Scientist: The target is bacterial aspartate 1-decarboxylase, the enzyme that makes beta-alanine, and the design is a 67-residue minibinder.

Target sequence: MQRTLLGGKIHRATVTQADLHYVGSITIDKVLMDAADLVEGEQVQVVDIDNGARLVTYVIEGPAGSGVIGINGAAARLISVGDLVIIMSFRQVEESERASWAPRVAHVNERNELVAIGADPSEPVPGADDQVSSKVLVH

Starting design: GRPMTAQEILDALTEEQREQMLQAAKDDDFYAFAKVVLEVEPGSVAAEVFRDLWKEIKAEVEEEEAQ

Computed backbone of the complex, before any changes:
Amino acid sequence: MQRTLLGGKIHRATVTQADLHYVGSITIDKVLMDAADLVEGEQVQVVDIDNGARLVTYVIEGPAGSGVIGINGAAARLISVGDLVIIMSFRQVEESERASWAPRVAHVNERNELVAIGADPSEPVPGADDQVSSKVLVH
Amino acid sequence: GRPMTAQEILDALTEEQREQMLQAAKDDDFYAFAKVVLEVEPGSVAAEVFRDLWKEIKAEVEEEEAQ
Repeated sequence: MQRTLLGGKIHRATVTQADLHYVGSITIDKVLMDAADLVEGEQVQVVDIDNGARLVTYVIEGPAGSGVIGINGAAARLISVGDLVIIMSFRQVEESERASWAPRVAHVNERNELVAIGADPSEPVPGADDQVSSKVLVH
Repeated sequence: GRPMTAQEILDALTEEQREQMLQAAKDDDFYAFAKVVLEVEPGSVAAEVFRDLWKEIKAEVEEEEAQ
């Protein structure tokens, strides 16, 4: 039996480009793709933190080191330059491998610079005052 | 604080961190490489610094293997 589990995640990336005229996709700096174990053509979900929009698209490799996060196509009507997004890939993982499965989470700052890489998808970005770990118990 | 340059990160590596970085390059494991870089520079590291460091470390591995 397979489960759909979080694979790669880029947390709180800043959108640097949005263009209606490109084919629907998301362009991601190759360094950020590698940090989050994303590959060109891979299906991702994109959540816009600023407005709650959620979409499904595929990844186009962007220039390594550019910091690019480009929203291409009709999604550019929903997601604007400067918005914060969460980019997530999900993988089919065999039940026998589930216990050893670890997602690859890349945390970035407002300039799309890497600040942390970890396997815990519930942890907030270091220094992000507007987030709390989903594992924090308050009772 | 100001972020470290690629050269400053290379100069700051411990012997163990350098071995880890070289092993990550041999394994083509960018994730393991990036973890070492972020241990050396606990703040933020620009994507262009990761690109330049990765390129340099991969070249070093290829040079060693050619000998």

Where does the binder sit?

Colleague: Its third and fourth helices and the loop between them cover the target's L114 to G118 strand, a helical patch at V31, D34 and A35, and a loop at A64 and G65. All structures and binding outcomes here are computed, not measured.

Scientist: What happens with F to Y at position 30 and R to K at position 51?

Colleague: Predicted binding is sharply reduced. In helix 3, F30 rests on the target's V31, D34 and A35, whereas tyrosine meets V31 and L114. In helix 4, R51 hydrogen-bonds to the target's A64 backbone, whereas lysine forms a salt bridge with E113. The binder shifts, and its Y31 loses a hydrogen bond to the target's G118. The new contacts apparently don't compensate.

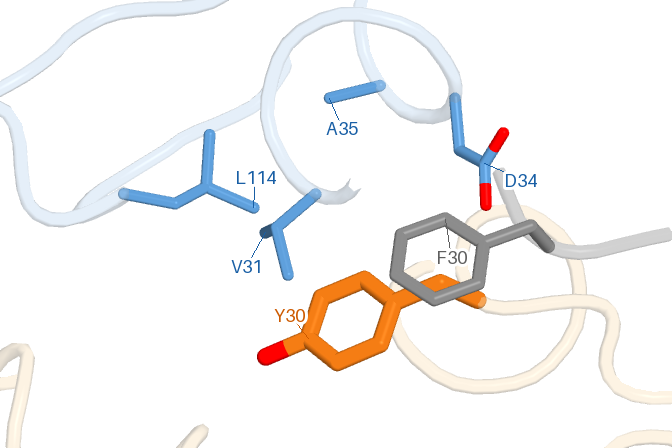
F to Y at position 30, with the old side chain gray, the new one orange and target V31, D34, A35 and L114 blue. In every panel, a dashed line is a polar contact in that particular model; the text counts only contacts that most of the models share.

Scientist: And L to K at position 38 with E to L at position 48?

Colleague: That mutant underperforms badly in silico, with no reliable placement on the target. The binder's L38 normally covers the target's V115, A116 and I117, and its E48 touches G65. A charge probably suits that nonpolar strand poorly, though either mutation could be responsible.

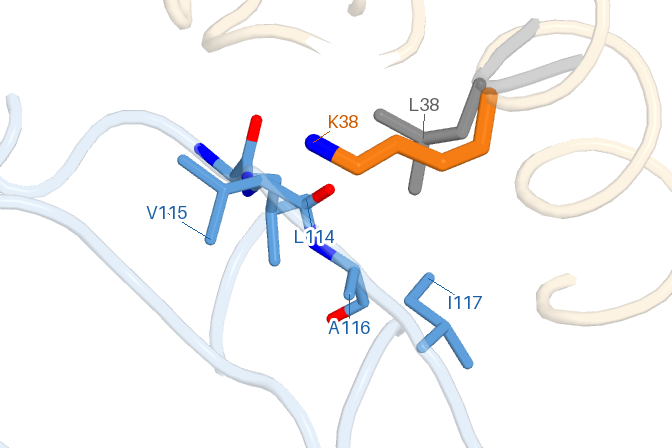
L to K at position 38, overlaid on the earlier pose, with target L114 to I117.

Scientist: How about R to P at position 51?

Colleague: The modelled interaction gets much weaker. Proline touches the target's V31 and A64 but cannot donate arginine's hydrogen bond, and it may strain helix 4. The binder's S44 also loses its hydrogen bonds to the target's N109 and E113.

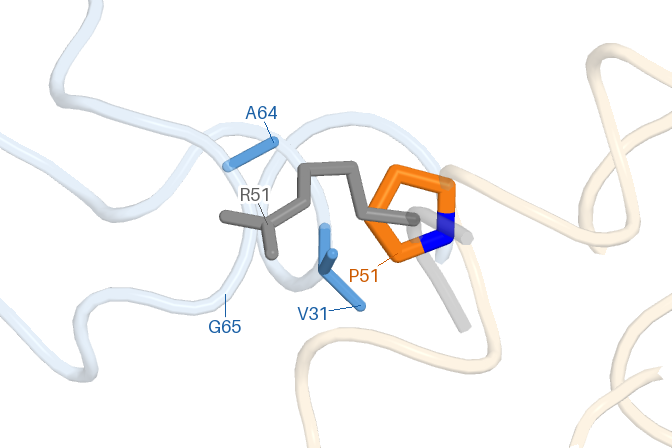
R to P at position 51, with target V31, A64 and G65.

Scientist: What about S to N at position 44 and A to Q at position 47?

Colleague: Predicted affinity is far lower, and the binding pose becomes uncertain. S44, in the binder's loop, makes those two hydrogen bonds, while A47 in helix 4 sits against the target's V31 and G65. Asparagine may misplace the bonds, or glutamine may be too polar beside V31.

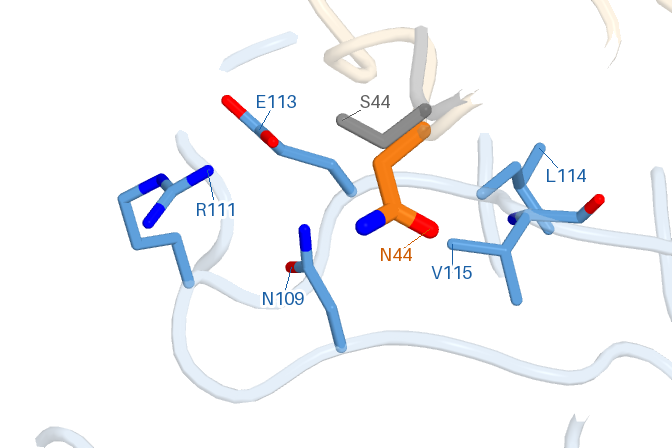
S to N at position 44, overlaid on the earlier pose, with target N109, E113 and L114.

Scientist: Take Y to S at position 31 with L to K at position 38.

Colleague: The pair is predicted to be very harmful, leaving no dependable pose. Besides bonding to the target's G118 backbone, the binder's Y31 lies against R104 and I117. Serine lacks that reach and lysine puts a charge on the strand, so both of helix 3's grips on I117 are plausibly weakened.

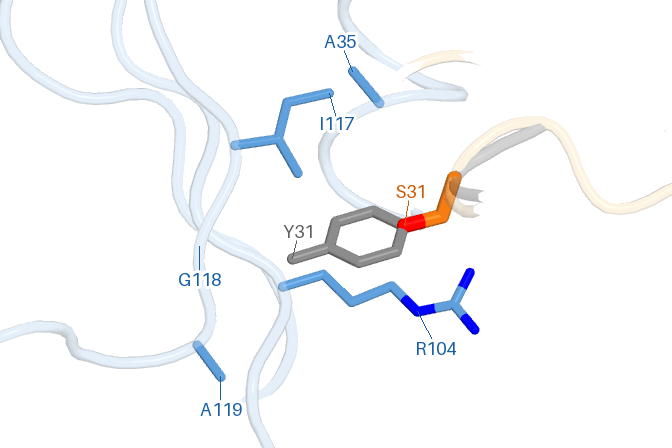
Y to S at position 31, overlaid on the earlier pose, with target R104, I117 and G118.

Scientist: What does F to K at position 50 do?

Colleague: It greatly reduces predicted binding, and no convincing complex emerges. F50, in helix 4, nestles against the target's V31 and L114. Burying a lysine between those hydrophobic side chains is probably costly.

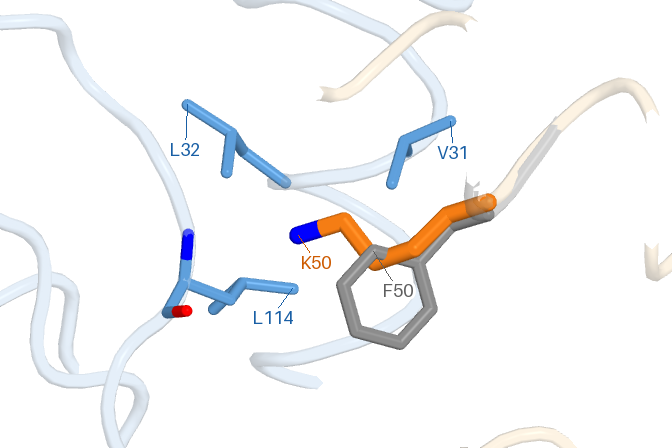
F to K at position 50, overlaid on the earlier pose, with target V31, L32 and L114.

Scientist: And D to G at position 29 with A to D at position 46?

Colleague: The modelled interaction weakens greatly, with no trustworthy pose. Both are binder loop positions. Glycine gives up D29's salt bridge to the target's R104. A46 only grazes the target's E113, which might repel an aspartate. The two effects can't be separated.

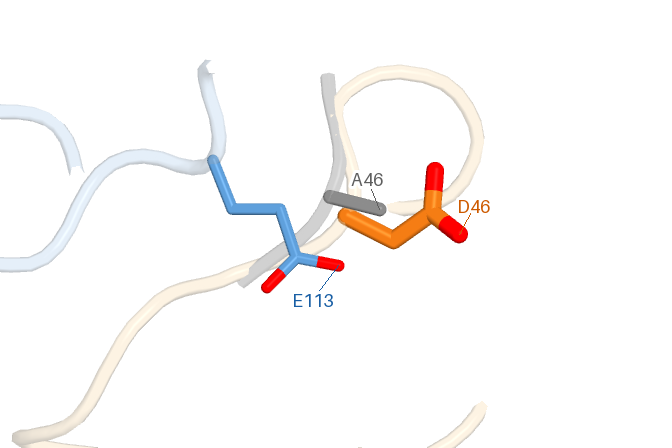
A to D at position 46, overlaid on the earlier pose, with target E113.

Scientist: How does E to S at position 48 fare?

Colleague: It outperforms the starting design in silico and becomes the current lead. Both side chains touch the target's G65, so the contacts don't explain the gain. Perhaps a small neutral residue fits more easily against that loop.

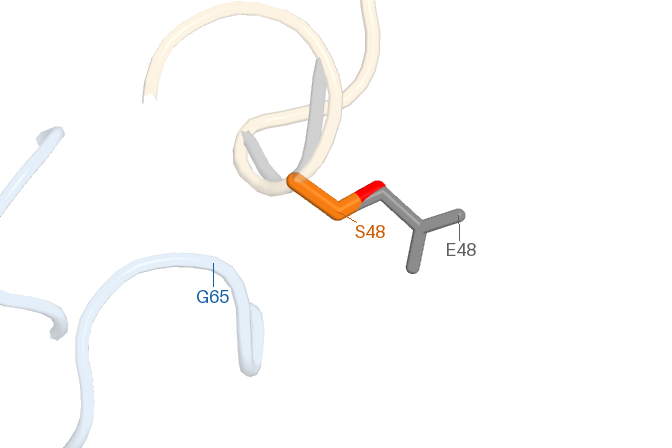
E to S at position 48, with target G65.

Scientist: On that background, what about A to N at position 46?

Colleague: Predicted affinity is much lower, and the binder has no well-defined placement. Alanine's faint contact with the target's E113 hardly accounts for that. Asparagine might alter the shape of the binder's loop.

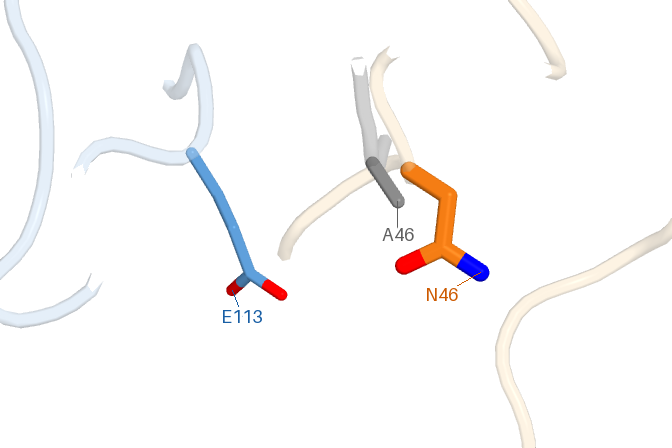
A to N at position 46, with target E113.

Scientist: And Y to N at position 31 with L to F at position 38?

Colleague: This mutant heavily underperforms the current lead in silico, without a credible pose. Asparagine removes the ring lying on the target's R104 and I117. Phenylalanine stays hydrophobic but may be too bulky for leucine's place on V115 to I117.

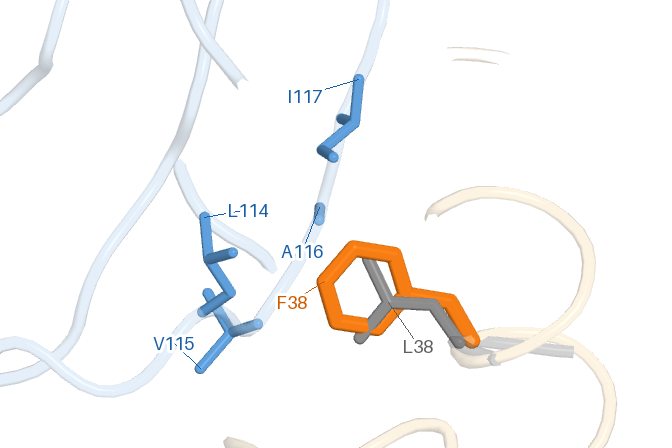
L to F at position 38, overlaid on the earlier pose, with target L114 to I117.

Scientist: Consider Y to F at position 31 with A to K at position 46.

Colleague: Predicted binding is reduced, though the complex holds. Phenylalanine keeps contact with the target's R104 and I117 but has no hydroxyl for the G118 backbone. Lysine lies against the target's E113 more fully than alanine. The missing hydrogen bond is a plausible cause, although neither mutation is isolated.

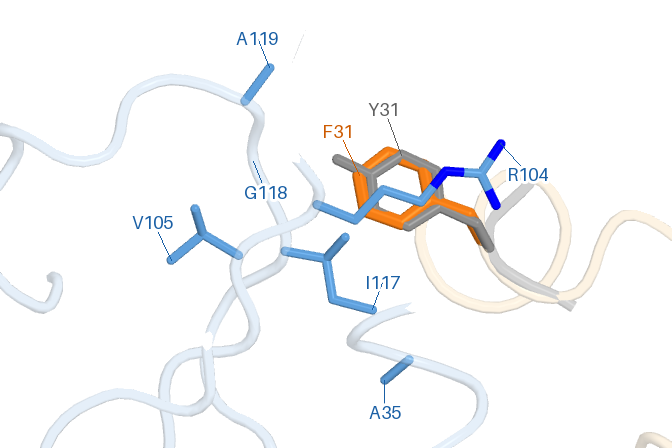
Y to F at position 31, with target R104, I117 and G118.

Scientist: What about F to W at position 30 and L to Y at position 38?

Colleague: Together they are predicted to be strongly harmful, and the pose is unresolved. Both enlarge helix 3's binding face, one toward the target's V31, D34 and A35, the other toward V115 to I117. Crowding is a reasonable guess.

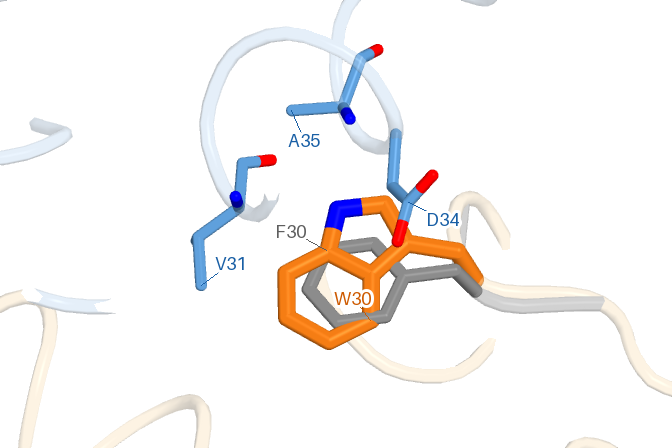
F to W at position 30, overlaid on the earlier pose, with target V31, D34 and A35.

Scientist: And F to V at position 30 with A to L at position 47?

Colleague: The modelled interaction gets stronger, making this the current lead. Valine stays on the target's D34 and A35 but releases V31. Leucine keeps alanine's contacts with V31 and G65 and adds the target's D29, L32, N112 and L114. The binder's A34 also reaches I117. Leucine seems to fill spare room, perhaps helped by the smaller valine, but the credit belongs to the pair.

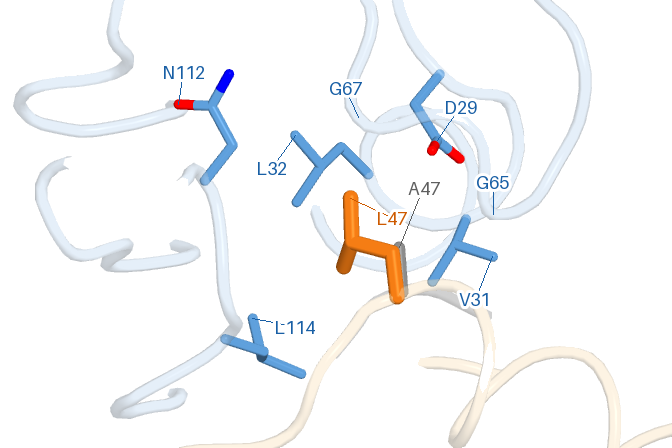
A to L at position 47, with target D29, V31, L32, G65, N112 and L114.

Scientist: What comes of A to K at position 46 with F to L at position 50?

Colleague: Predicted affinity is higher, so both carry forward into the current lead. Lysine rests on the target's E113, a compatible charge, though no salt bridge appears. Leucine keeps phenylalanine's contact with V31 but loses L114. The binder's R51 gains the target's V31 and its Y31 gains A35, while its L47 leaves V31 and N112. That repacking may matter, since K46 also appears in the earlier, weaker mutant with F31.

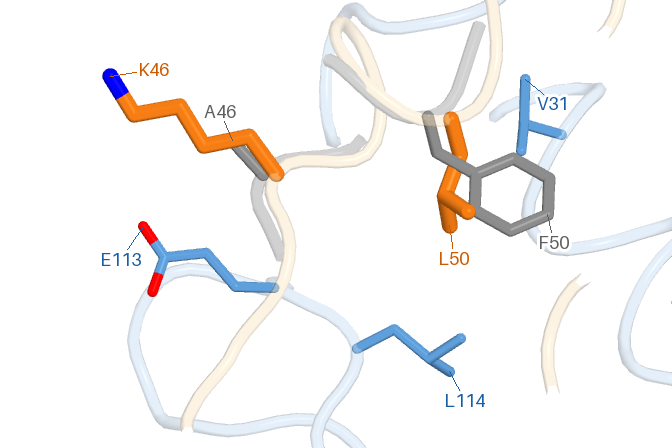
F to L at position 50 and A to K at position 46, with target V31, E113 and L114.

Scientist: What about L to A at position 47 and S to E at position 48?

Colleague: Predicted binding drops steeply, and no reliable pose remains. Alanine can't match leucine's reach to the target's D29 and L32, and glutamate restores a charge beside G65. The starting design accommodates both residues, so the smaller side chains now at binder positions 30 and 50 may make L47 more necessary.

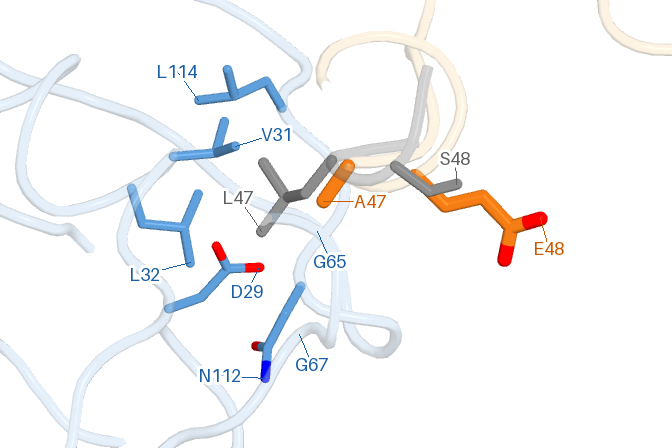
L to A at position 47 and S to E at position 48, with target D29, V31, L32 and G65.

Scientist: And L to E at position 38 with V to L at position 45?

Colleague: The mutant severely underperforms in silico, with its placement uncertain. Glutamate brings a charge to where L38 covers the target's L114 to I117. The binder's V45 bonds backbone to backbone with L114, which leucine could also do, so I suspect the charge, though a changed loop shape is possible.

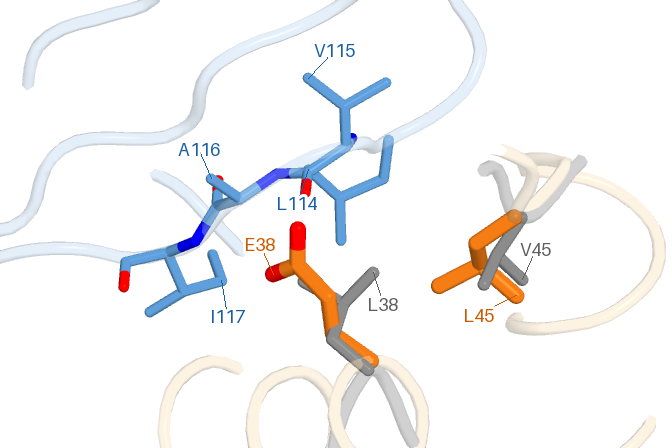
L to E at position 38 and V to L at position 45, overlaid on the earlier pose, with target L114 to I117.

Scientist: How about Y to W at position 31 with S to M at position 44?

Colleague: The modelled interaction gets far weaker, lacking a dependable pose. In the current lead, Y31 hydrogen-bonds to the target's G118 and A119 backbone, and S44 to E113. Both mutations trade a hydroxyl for bulk, probably disrupting those bonds.

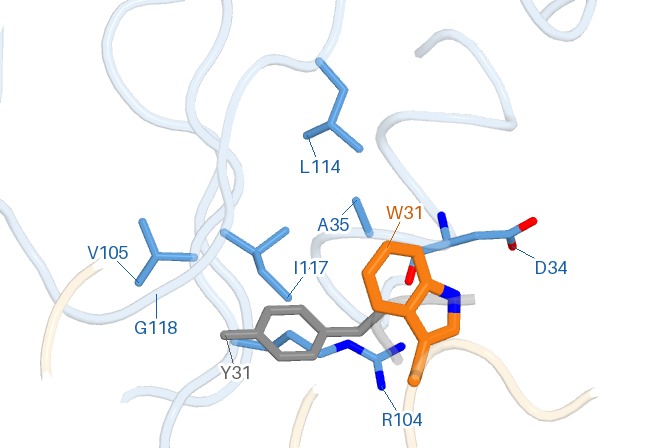
Y to W at position 31, with target A35, R104, I117 and G118.

Scientist: Which design is best overall?

Colleague: The one carrying V30, K46, L47, S48 and L50. Its predicted binding is greatly improved over the start, and its modelled interface is confident.

Final design: GRPMTAQEILDALTEEQREQMLQAAKDDDVYAFAKVVLEVEPGSVKLSVLRDLWKEIKAEVEEEEAQ

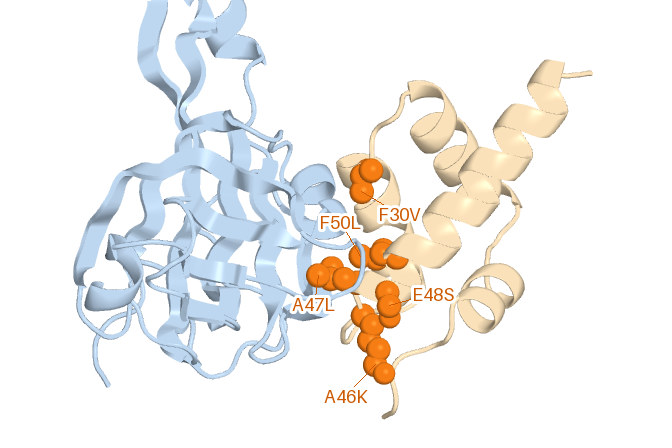
The final complex, with the target pale blue, the binder pale orange and the side chains that differ from the start as orange spheres.

Scientist: So what does this target want from a binder?

Colleague: The predictions favor tyrosine at binder position 31 and leucine at 38, holding the target's strand around I117. They favor aliphatic side chains at 30, 47 and 50 around the target's helical patch, and a small neutral one at 48 beside G65. The best design also keeps the binder's polar links: D29 to the target's R104, S44 to E113, V45 to L114 and R51 to A64. At 46, alanine or lysine fits.

They disfavor lysine at 50, proline at 51 and asparagine at 46. Charges or rings at 38, larger rings at 30 and replacements for Y31 or S44 also look unfavorable, though that evidence comes only from paired mutations.